The target was an enamine/imine deaminase, with this sequence: MKPISTKNAPAAVGPYSQAVLVKDTLYVSGQIPFVPETMTLVSDSIKDQTRQSLNNILAIVEEAGMKKENIIKCGVFMQDLGMFKDMNEVYAEFFGNHKPARFAVEVRRLPLDVLVEIDAIVVK

The starting binder was a 123-residue nanobody: EVQLVESGGGLVQPGGSLTLSCAASGFTYDIVYSAWYRQAPGKKRELVAGIDSSGYAIYMDSVKGRFTISRDNAKNSVYLQMNSLRAEDTAVYYCATYYRTRYGGRRGTSLLWGQGTLVTVSS

Predicted complex (target, then binder):
Amino acid sequence: MKPISTKNAPAAVGPYSQAVLVKDTLYVSGQIPFVPETMTLVSDSIKDQTRQSLNNILAIVEEAGMKKENIIKCGVFMQDLGMFKDMNEVYAEFFGNHKPARFAVEVRRLPLDVLVEIDAIVVK
Amino acid sequence: EVQLVESGGGLVQPGGSLTLSCAASGFTYDIVYSAWYRQAPGKKRELVAGIDSSGYAIYMDSVKGRFTISRDNAKNSVYLQMNSLRAEDTAVYYCATYYRTRYGGRRGTSLLWGQGTLVTVSS
């Protein structure tokens, strides 16, 4: 098991890794929409937050030597499914023709009361 | 209108201590995350420490073990205890607070910044 870390995604500031690599499979921790350089929330917009969380995942994926197309599953945790259409618009734009497995759920609360948190499973 | 007021900055010798305070006023909403940032001359603003509503705290490596962030929810206040101060800790320190808002029955989070308090660590 190999921990993966990059400065291009928010630093892991607790008892976890940004991701762990086992053989050809990368397990990416849930990404809240913090800007890595400042460790601040990108904005209060669900579209900006979705984009930032996905970009944080991608930075970690690239650090592990993998690509966006290697992402096989995403978990999308949302504060309010009433924002699903806007989230999904950015998600579709991000992945283009690539369609990983996905779930999307509404949760009672996310860390720092962000609107969205996204995790990923990535296979080379 | 909501406001953040920092206090506790000043001149201190290396190895000394200061406590910064950040008081929020005018809030009718819950504070969900607060943080201290600092900006040294010629540098970009950087995170120092943050704390969420449950008391879970994060620290950048440069201050871990020396600084402690805490909050008093009854007073809507956040504190930064700074020990073992070094010259490189000299900066303007800013309080930032994320608070819960509502829009059409939906929750949201907004960010508010204080005006800053100067900390100078010098012999």

The site lay in the target's loops. It offered nonpolar side chains at Val13, Phe34, Met39, Leu41 and Leu112, along with charged ones such as Lys7, Arg109 and Asp113. I number each chain sequentially, without an antibody scheme. However plausible they sound, all the structures and binding effects here were computed, never measured.

## Round 1: position 109

We began in the binder's CDR3 loop with p.Thr109Pro. I can't tell you what the threonine touched, because the starting nanobody could not be placed reliably on the target. Adding the substitution was predicted to tighten binding, and the variant became the current lead.

The proline rested against target Leu41. Its ring restricts the backbone, so it may have steadied the loop while supplying a small nonpolar contact.

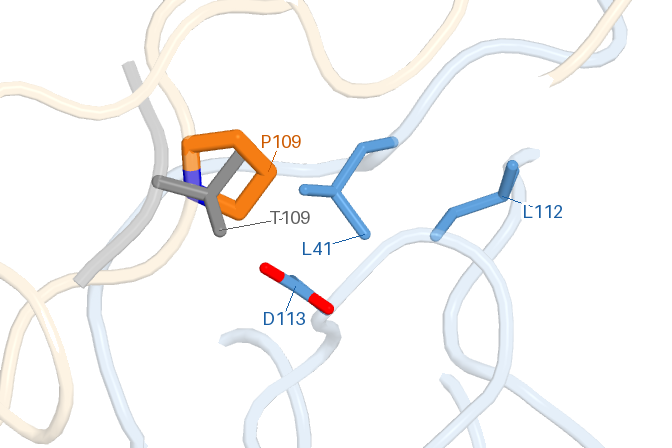
Here is p.Thr109Pro, with the old side chain gray, the new one orange, and target Leu41, Leu112 and Asp113 blue. These views use one predicted model apiece and draw its polar contacts as dashes; the description keeps to bonds found in a majority of the models.

## Round 2: positions 34 and 103

Next came p.Ser34Thr + p.Tyr103Arg, in CDR1 and CDR3, where neither old residue had a consistent target contact. The binder bearing them outperformed the current lead in predicted binding, so both were kept.

The new residues made no lasting contact either, which left the gain unexplained.

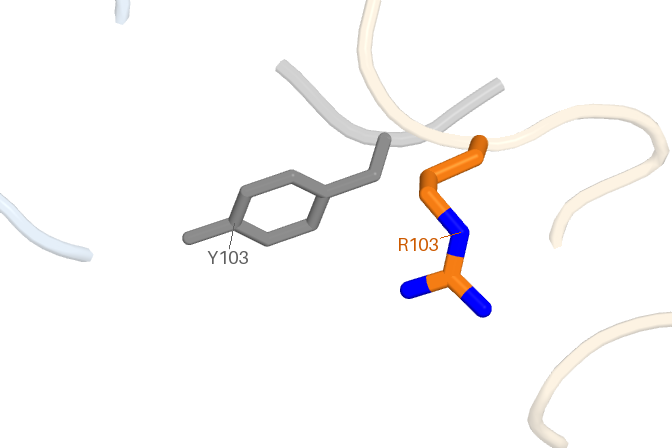
This is p.Tyr103Arg, with no target residue near enough to draw.

## Round 3: positions 100 and 108

Both halves of p.Arg100His + p.Gly108Tyr lay in CDR3. The arginine had formed a salt bridge with target Asp113, and the glycine a backbone-to-backbone hydrogen bond with target Asp44. The binder with this pair was predicted to fall far short of the current lead.

It had no credible placement. Histidine is mostly uncharged and tyrosine allows fewer backbone shapes than glycine, so either could have undone an interaction.

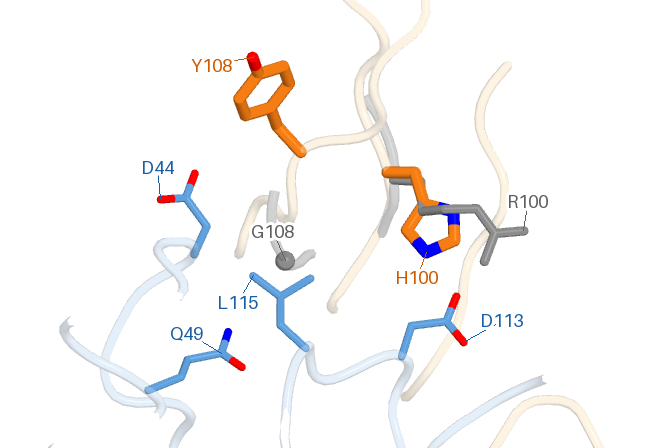
The p.Arg100His + p.Gly108Tyr variant is laid onto the earlier pose, beside target Asp44, Gln49, Asp113 and Leu115.

## Round 4: positions 33 and 53

With p.Tyr33Asp + p.Ser53Asp, we moved to CDR1 and CDR2. The tyrosine had leaned on target Leu112, while the serine had no regular partner. The computed verdict was strongly detrimental, and the pair was dropped.

No dependable complex emerged. Putting a carboxylate beside a leucine was plausibly costly, though the second aspartate may have shared the blame.

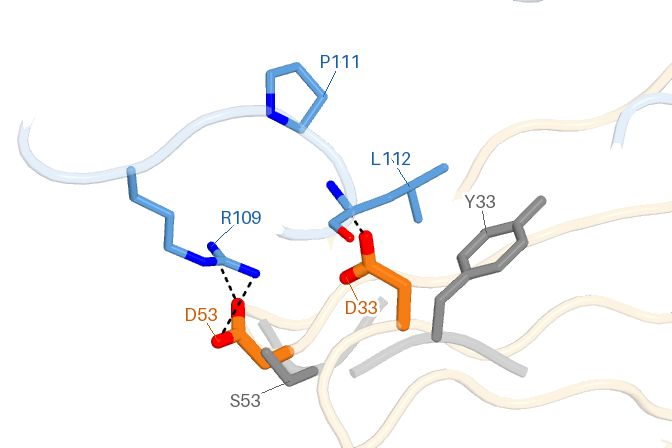
We see p.Tyr33Asp + p.Ser53Asp with target Arg109, Pro111 and Leu112.

## Round 5: positions 32, 33 and 102

This round combined p.Val32Met + p.Tyr33Trp + p.Arg102Tyr. In CDR1, the valine had touched target Leu112 and Asp113, and the tyrosine Leu112. The CDR3 arginine had no persistent contact. Adding the three was expected to make binding tighter, and they were carried forward.

The nanobody shifted. Its Met32 touched target Leu112, while its Trp33 lay against target Val13, Phe34 and Met39 and hydrogen-bonded to the Met39 backbone. Binder Asp52 and Tyr56 also reached Val13, and framework Tyr37 moved its hydrogen bond from the backbone of target Met39 to that of Thr38. A broad indole ring seemed suited to this greasy patch, but this round alone could not assign credit.

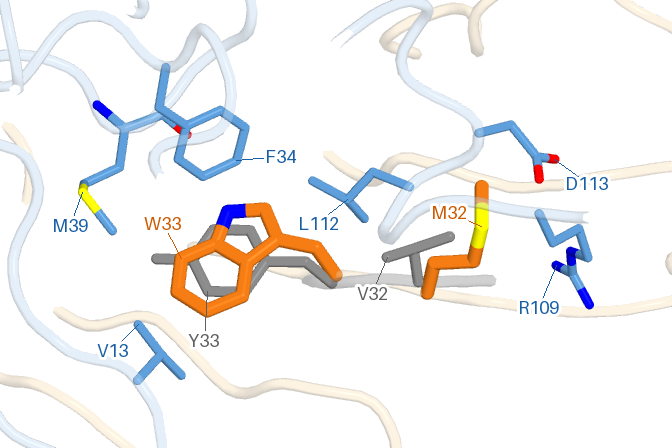
With the old binder laid onto the new pose, p.Val32Met + p.Tyr33Trp appears among target Val13, Phe34, Met39 and Leu112.

## Round 6: position 33

Then p.Trp33Met replaced only that indole, which had touched target Val13, Phe34 and Met39. The binder bearing methionine underperformed the current lead in the prediction, so tryptophan stayed.

The pose moved, methionine settled on target Leu112, and binder Asp52 and Tyr56 lost target Val13. Apparently a flexible nonpolar chain could not stand in for a wide, flat ring.

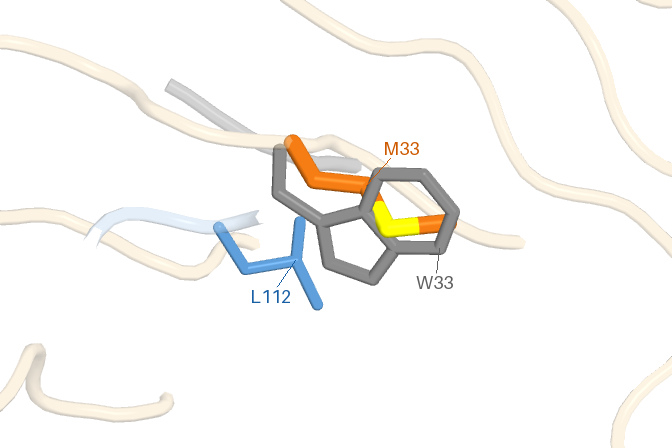
Target Leu112 is drawn beside p.Trp33Met, with the old binder laid onto the new pose.

## Round 7: positions 30 and 57

The pair p.Asp30Ser + p.Ala57Pro changed CDR1 and CDR2 residues that had no sustained hold on the target. The binder with both was predicted to outbind the current lead, and took its place.

Neither newcomer gained such a hold, so the contacts offered no explanation. Removing a charge or stiffening CDR2 might have helped indirectly.

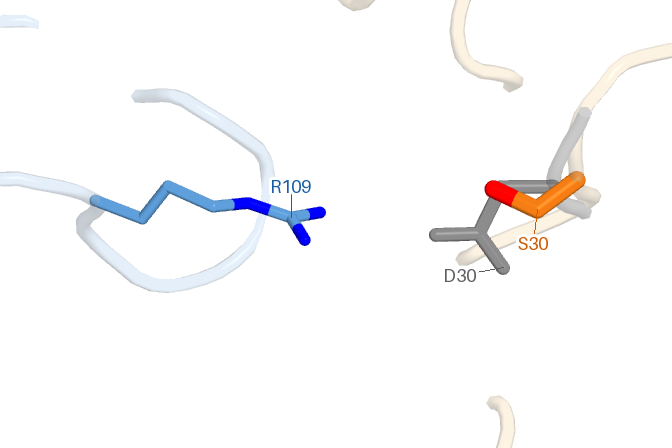
This view shows p.Asp30Ser and target Arg109.

## Round 8: positions 33 and 100

Next was p.Trp33Leu + p.Arg100Asp. The tryptophan had covered target Val13, Phe34 and Met39, and the arginine had paired with target Asp113 while lying near the target's similarly charged Arg109. The modelled verdict was a large loss, and the current lead stood.

The variant could not be positioned with confidence. I suspect both the smaller side chain and a negative charge facing Asp113, but their effects could not be separated.

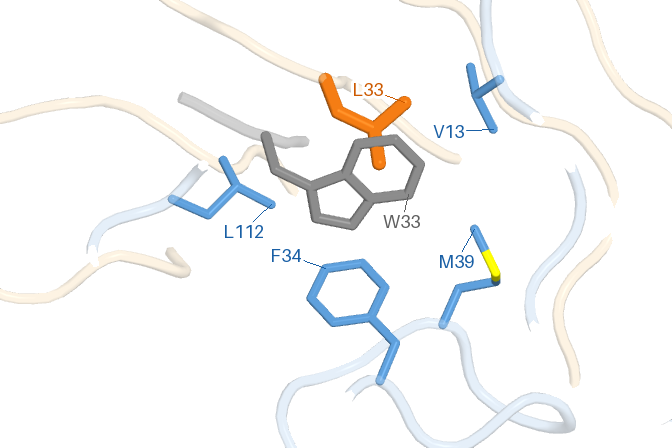
Here p.Trp33Leu is shown with target Val13, Phe34, Met39 and Leu112.

## Round 9: position 106

In CDR3, p.Arg106Trp replaced an arginine that had no regular target partner. Adding it was predicted to leave binding about the same, and it was not retained.

Yet the tryptophan touched target Gln79, Asp113 and Leu115, and hydrogen-bonded to the Asp113 backbone. Perhaps the cost of ordering the loop or displacing water cancelled whatever those contacts offered.

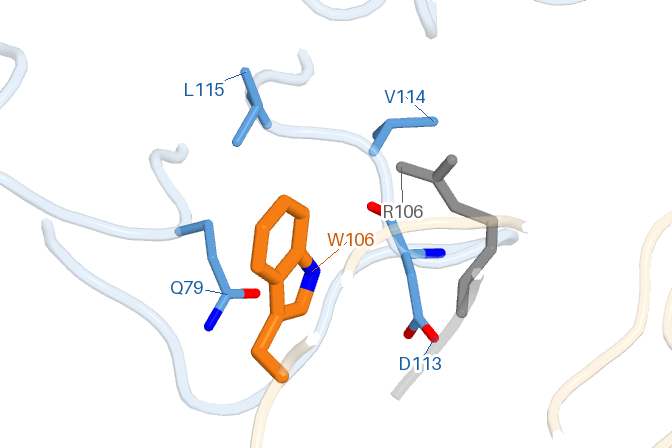
The old binder is laid onto the new pose to show p.Arg106Trp with target Gln79, Asp113, Val114 and Leu115.

## Round 10: position 33

With p.Trp33Val, a short, branched side chain replaced the ring lying on target Val13, Phe34 and Met39. The binder bearing it trailed the current lead badly in predicted binding and was set aside.

As with methionine, the pose shifted, the new residue met target Leu112, and binder Asp52 and Tyr56 left Val13. Binder Arg106 gained a salt bridge to target Asp80, evidently without compensating. Valine was probably too small to span the patch.

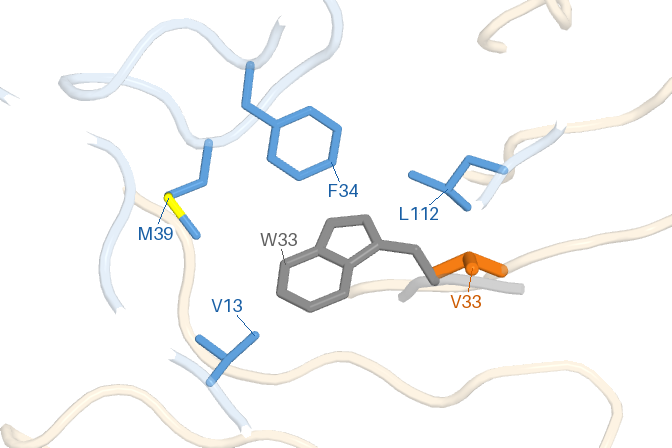
Target Val13, Phe34, Met39 and Leu112 accompany p.Trp33Val.

## Round 11: positions 105 and 109

Back in CDR3 came p.Gly105Asn + p.Pro109Trp. The glycine had no stable contact, and by now the proline only grazed target Leu41. The binder with this pair was computed to bind far more weakly than the current lead.

Even so, the new tryptophan packed against target Leu112 and Asp113 and hydrogen-bonded to the latter, while the asparagine found no lasting partner. Those contacts did not explain the loss. The loop's shape may have depended on the proline, the glycine or both.

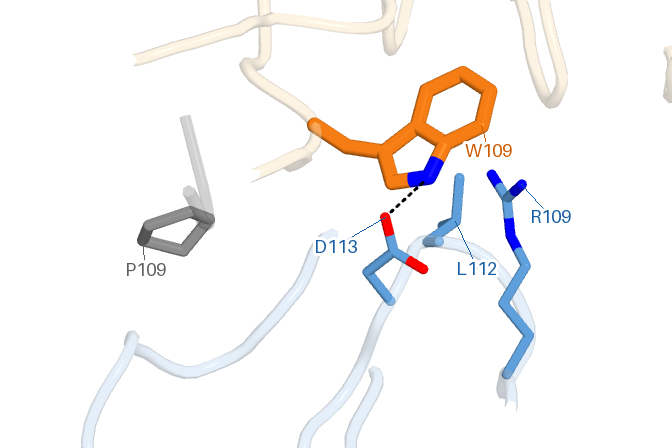
We see p.Pro109Trp near target Arg109, Leu112 and Asp113, with the old binder laid onto the new pose.

## Round 12: position 33

The substitution p.Trp33Tyr restored the original residue where tryptophan had met target Val13, Phe34 and Met39. The predicted verdict was detrimental, and tryptophan remained.

Tyrosine kept only Val13, probably because its smaller, hydroxyl-tipped ring covered less nonpolar surface. This single reversal supported the idea that tryptophan had contributed in round 5.

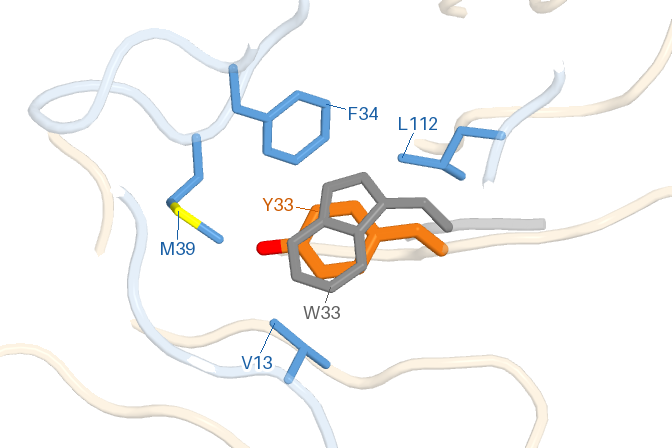
This is p.Trp33Tyr beside target Val13, Phe34, Met39 and Leu112.

## Round 13: positions 106 and 109

In p.Arg106Leu + p.Pro109Tyr, the outgoing arginine had no consistent contact, and the proline just brushed target Leu41. Adding the pair was expected to make binding much weaker, so neither was kept.

There was no trustworthy pose to inspect. Since binder position 106 had tolerated tryptophan, losing proline seemed the likelier cause, although leucine was never tested alone.

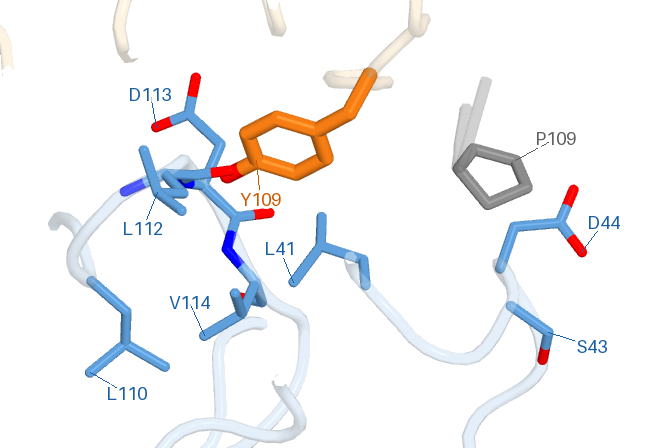
The variant is laid onto the earlier pose, showing p.Pro109Tyr with target residues including Leu41, Asp44, Leu112 and Asp113.

## Round 14: positions 33 and 109

Two starting residues returned in p.Trp33Tyr + p.Pro109Thr, replacing the indole on target Val13, Phe34 and Met39 and the proline at the edge of target Leu41. The binder bearing both greatly underperformed the current lead in the prediction.

In a shifted pose, tyrosine went back to target Leu112, and threonine hydrogen-bonded to the backbone of target Asp113. The drop exceeded that for tyrosine alone, suggesting that proline mattered, perhaps through loop shape.

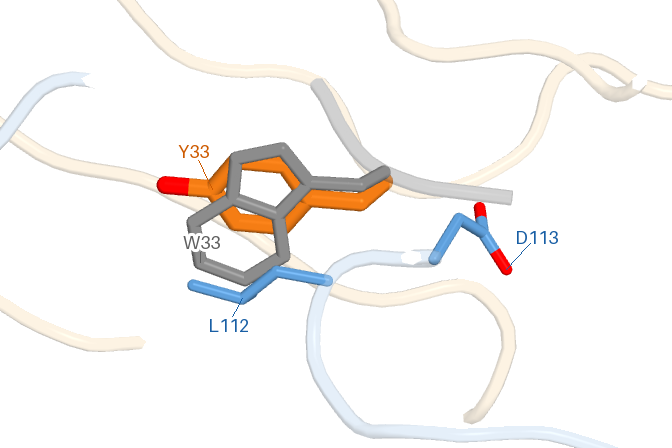
With the old binder laid onto the new pose, p.Trp33Tyr appears beside target Leu112 and Asp113.

## Round 15: positions 52 and 98

Then came p.Asp52Phe + p.Tyr98Gln. The CDR2 aspartate had touched target Val13. The CDR3 tyrosine had lain against target Phe34, Thr40 and Leu41, hydrogen-bonding to the Leu41 backbone. The binder with these substitutions fell far behind the current lead in modelled binding.

No convincing placement was found. Glutamine may have sacrificed the aromatic packing, or phenylalanine may have crowded Val13.

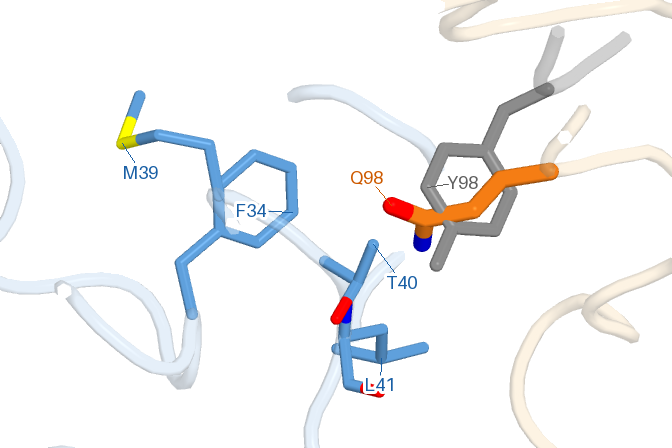
Here is p.Tyr98Gln with target Phe34, Met39, Thr40 and Leu41.

## Round 16: positions 33 and 58

The pair p.Trp33Phe + p.Ile58Val trimmed two side chains. The tryptophan had contacted target Val13, Phe34 and Met39, and the CDR2 isoleucine target Ala11, Val13 and Met39. The computed verdict was unfavorable, and the current lead held.

Phenylalanine lost target Phe34, and valine kept only Val13. Thinner packing at either position could have accounted for the decline.

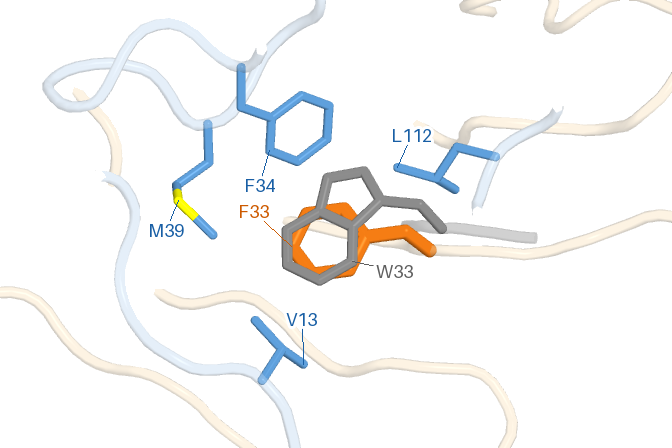
This view places p.Trp33Phe among target Val13, Phe34, Met39 and Leu112.

## What the predictions favored

The best design overall came from round 7 and was predicted to bind far better than the start, with a confidently modelled interface. It carried p.Asp30Ser + p.Val32Met + p.Tyr33Trp + p.Ser34Thr + p.Ala57Pro + p.Arg102Tyr + p.Tyr103Arg + p.Thr109Pro.

Its sequence was: EVQLVESGGGLVQPGGSLTLSCAASGFTYSIMWTAWYRQAPGKKRELVAGIDSSGYPIYMDSVKGRFTISRDNAKNSVYLQMNSLRAEDTAVYYCATYYRTYRGGRRGPSLLWGQGTLVTVSS

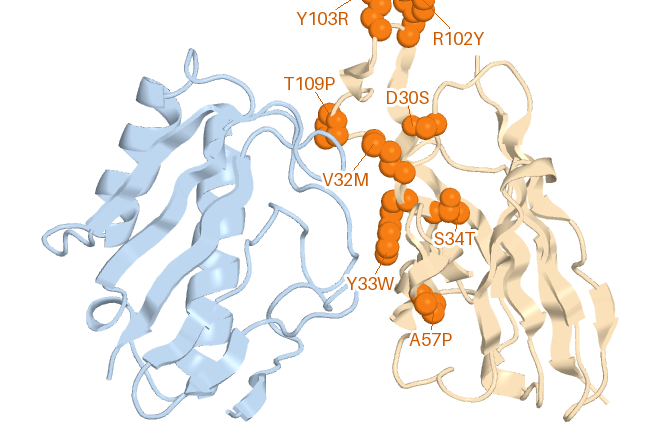
The whole final complex shows the target in pale blue and the binder in pale orange, with side chains that differ from the start as orange spheres.

So what did this target want? The predictions favored broad nonpolar coverage of its Val13, Phe34 and Met39, with tryptophan the best residue tried at binder position 33. They also favored keeping the binder's aromatic Tyr98 against target Phe34 and Leu41, its aliphatic Ile58 against target Ala11, Val13 and Met39, and its positive Arg100 opposite target Asp113, though those three were only changed alongside other residues.

Around that core, binder Met32 met target Leu112, and binder Asp52 and Tyr56 met target Val13. The framework took part too, with Tyr37, Leu47 and Asp61 engaging target Thr38, Met39 and Lys7, respectively. Proline was preferred at binder position 109, despite hardly making contact.

The predictions argued against smaller side chains at binder position 33, and, less directly, against losing the positive charge at 100 or putting bulky aromatics at 109. Nor did they reward contacts for their own sake: new packing around target Asp113 came without any gain in predicted binding.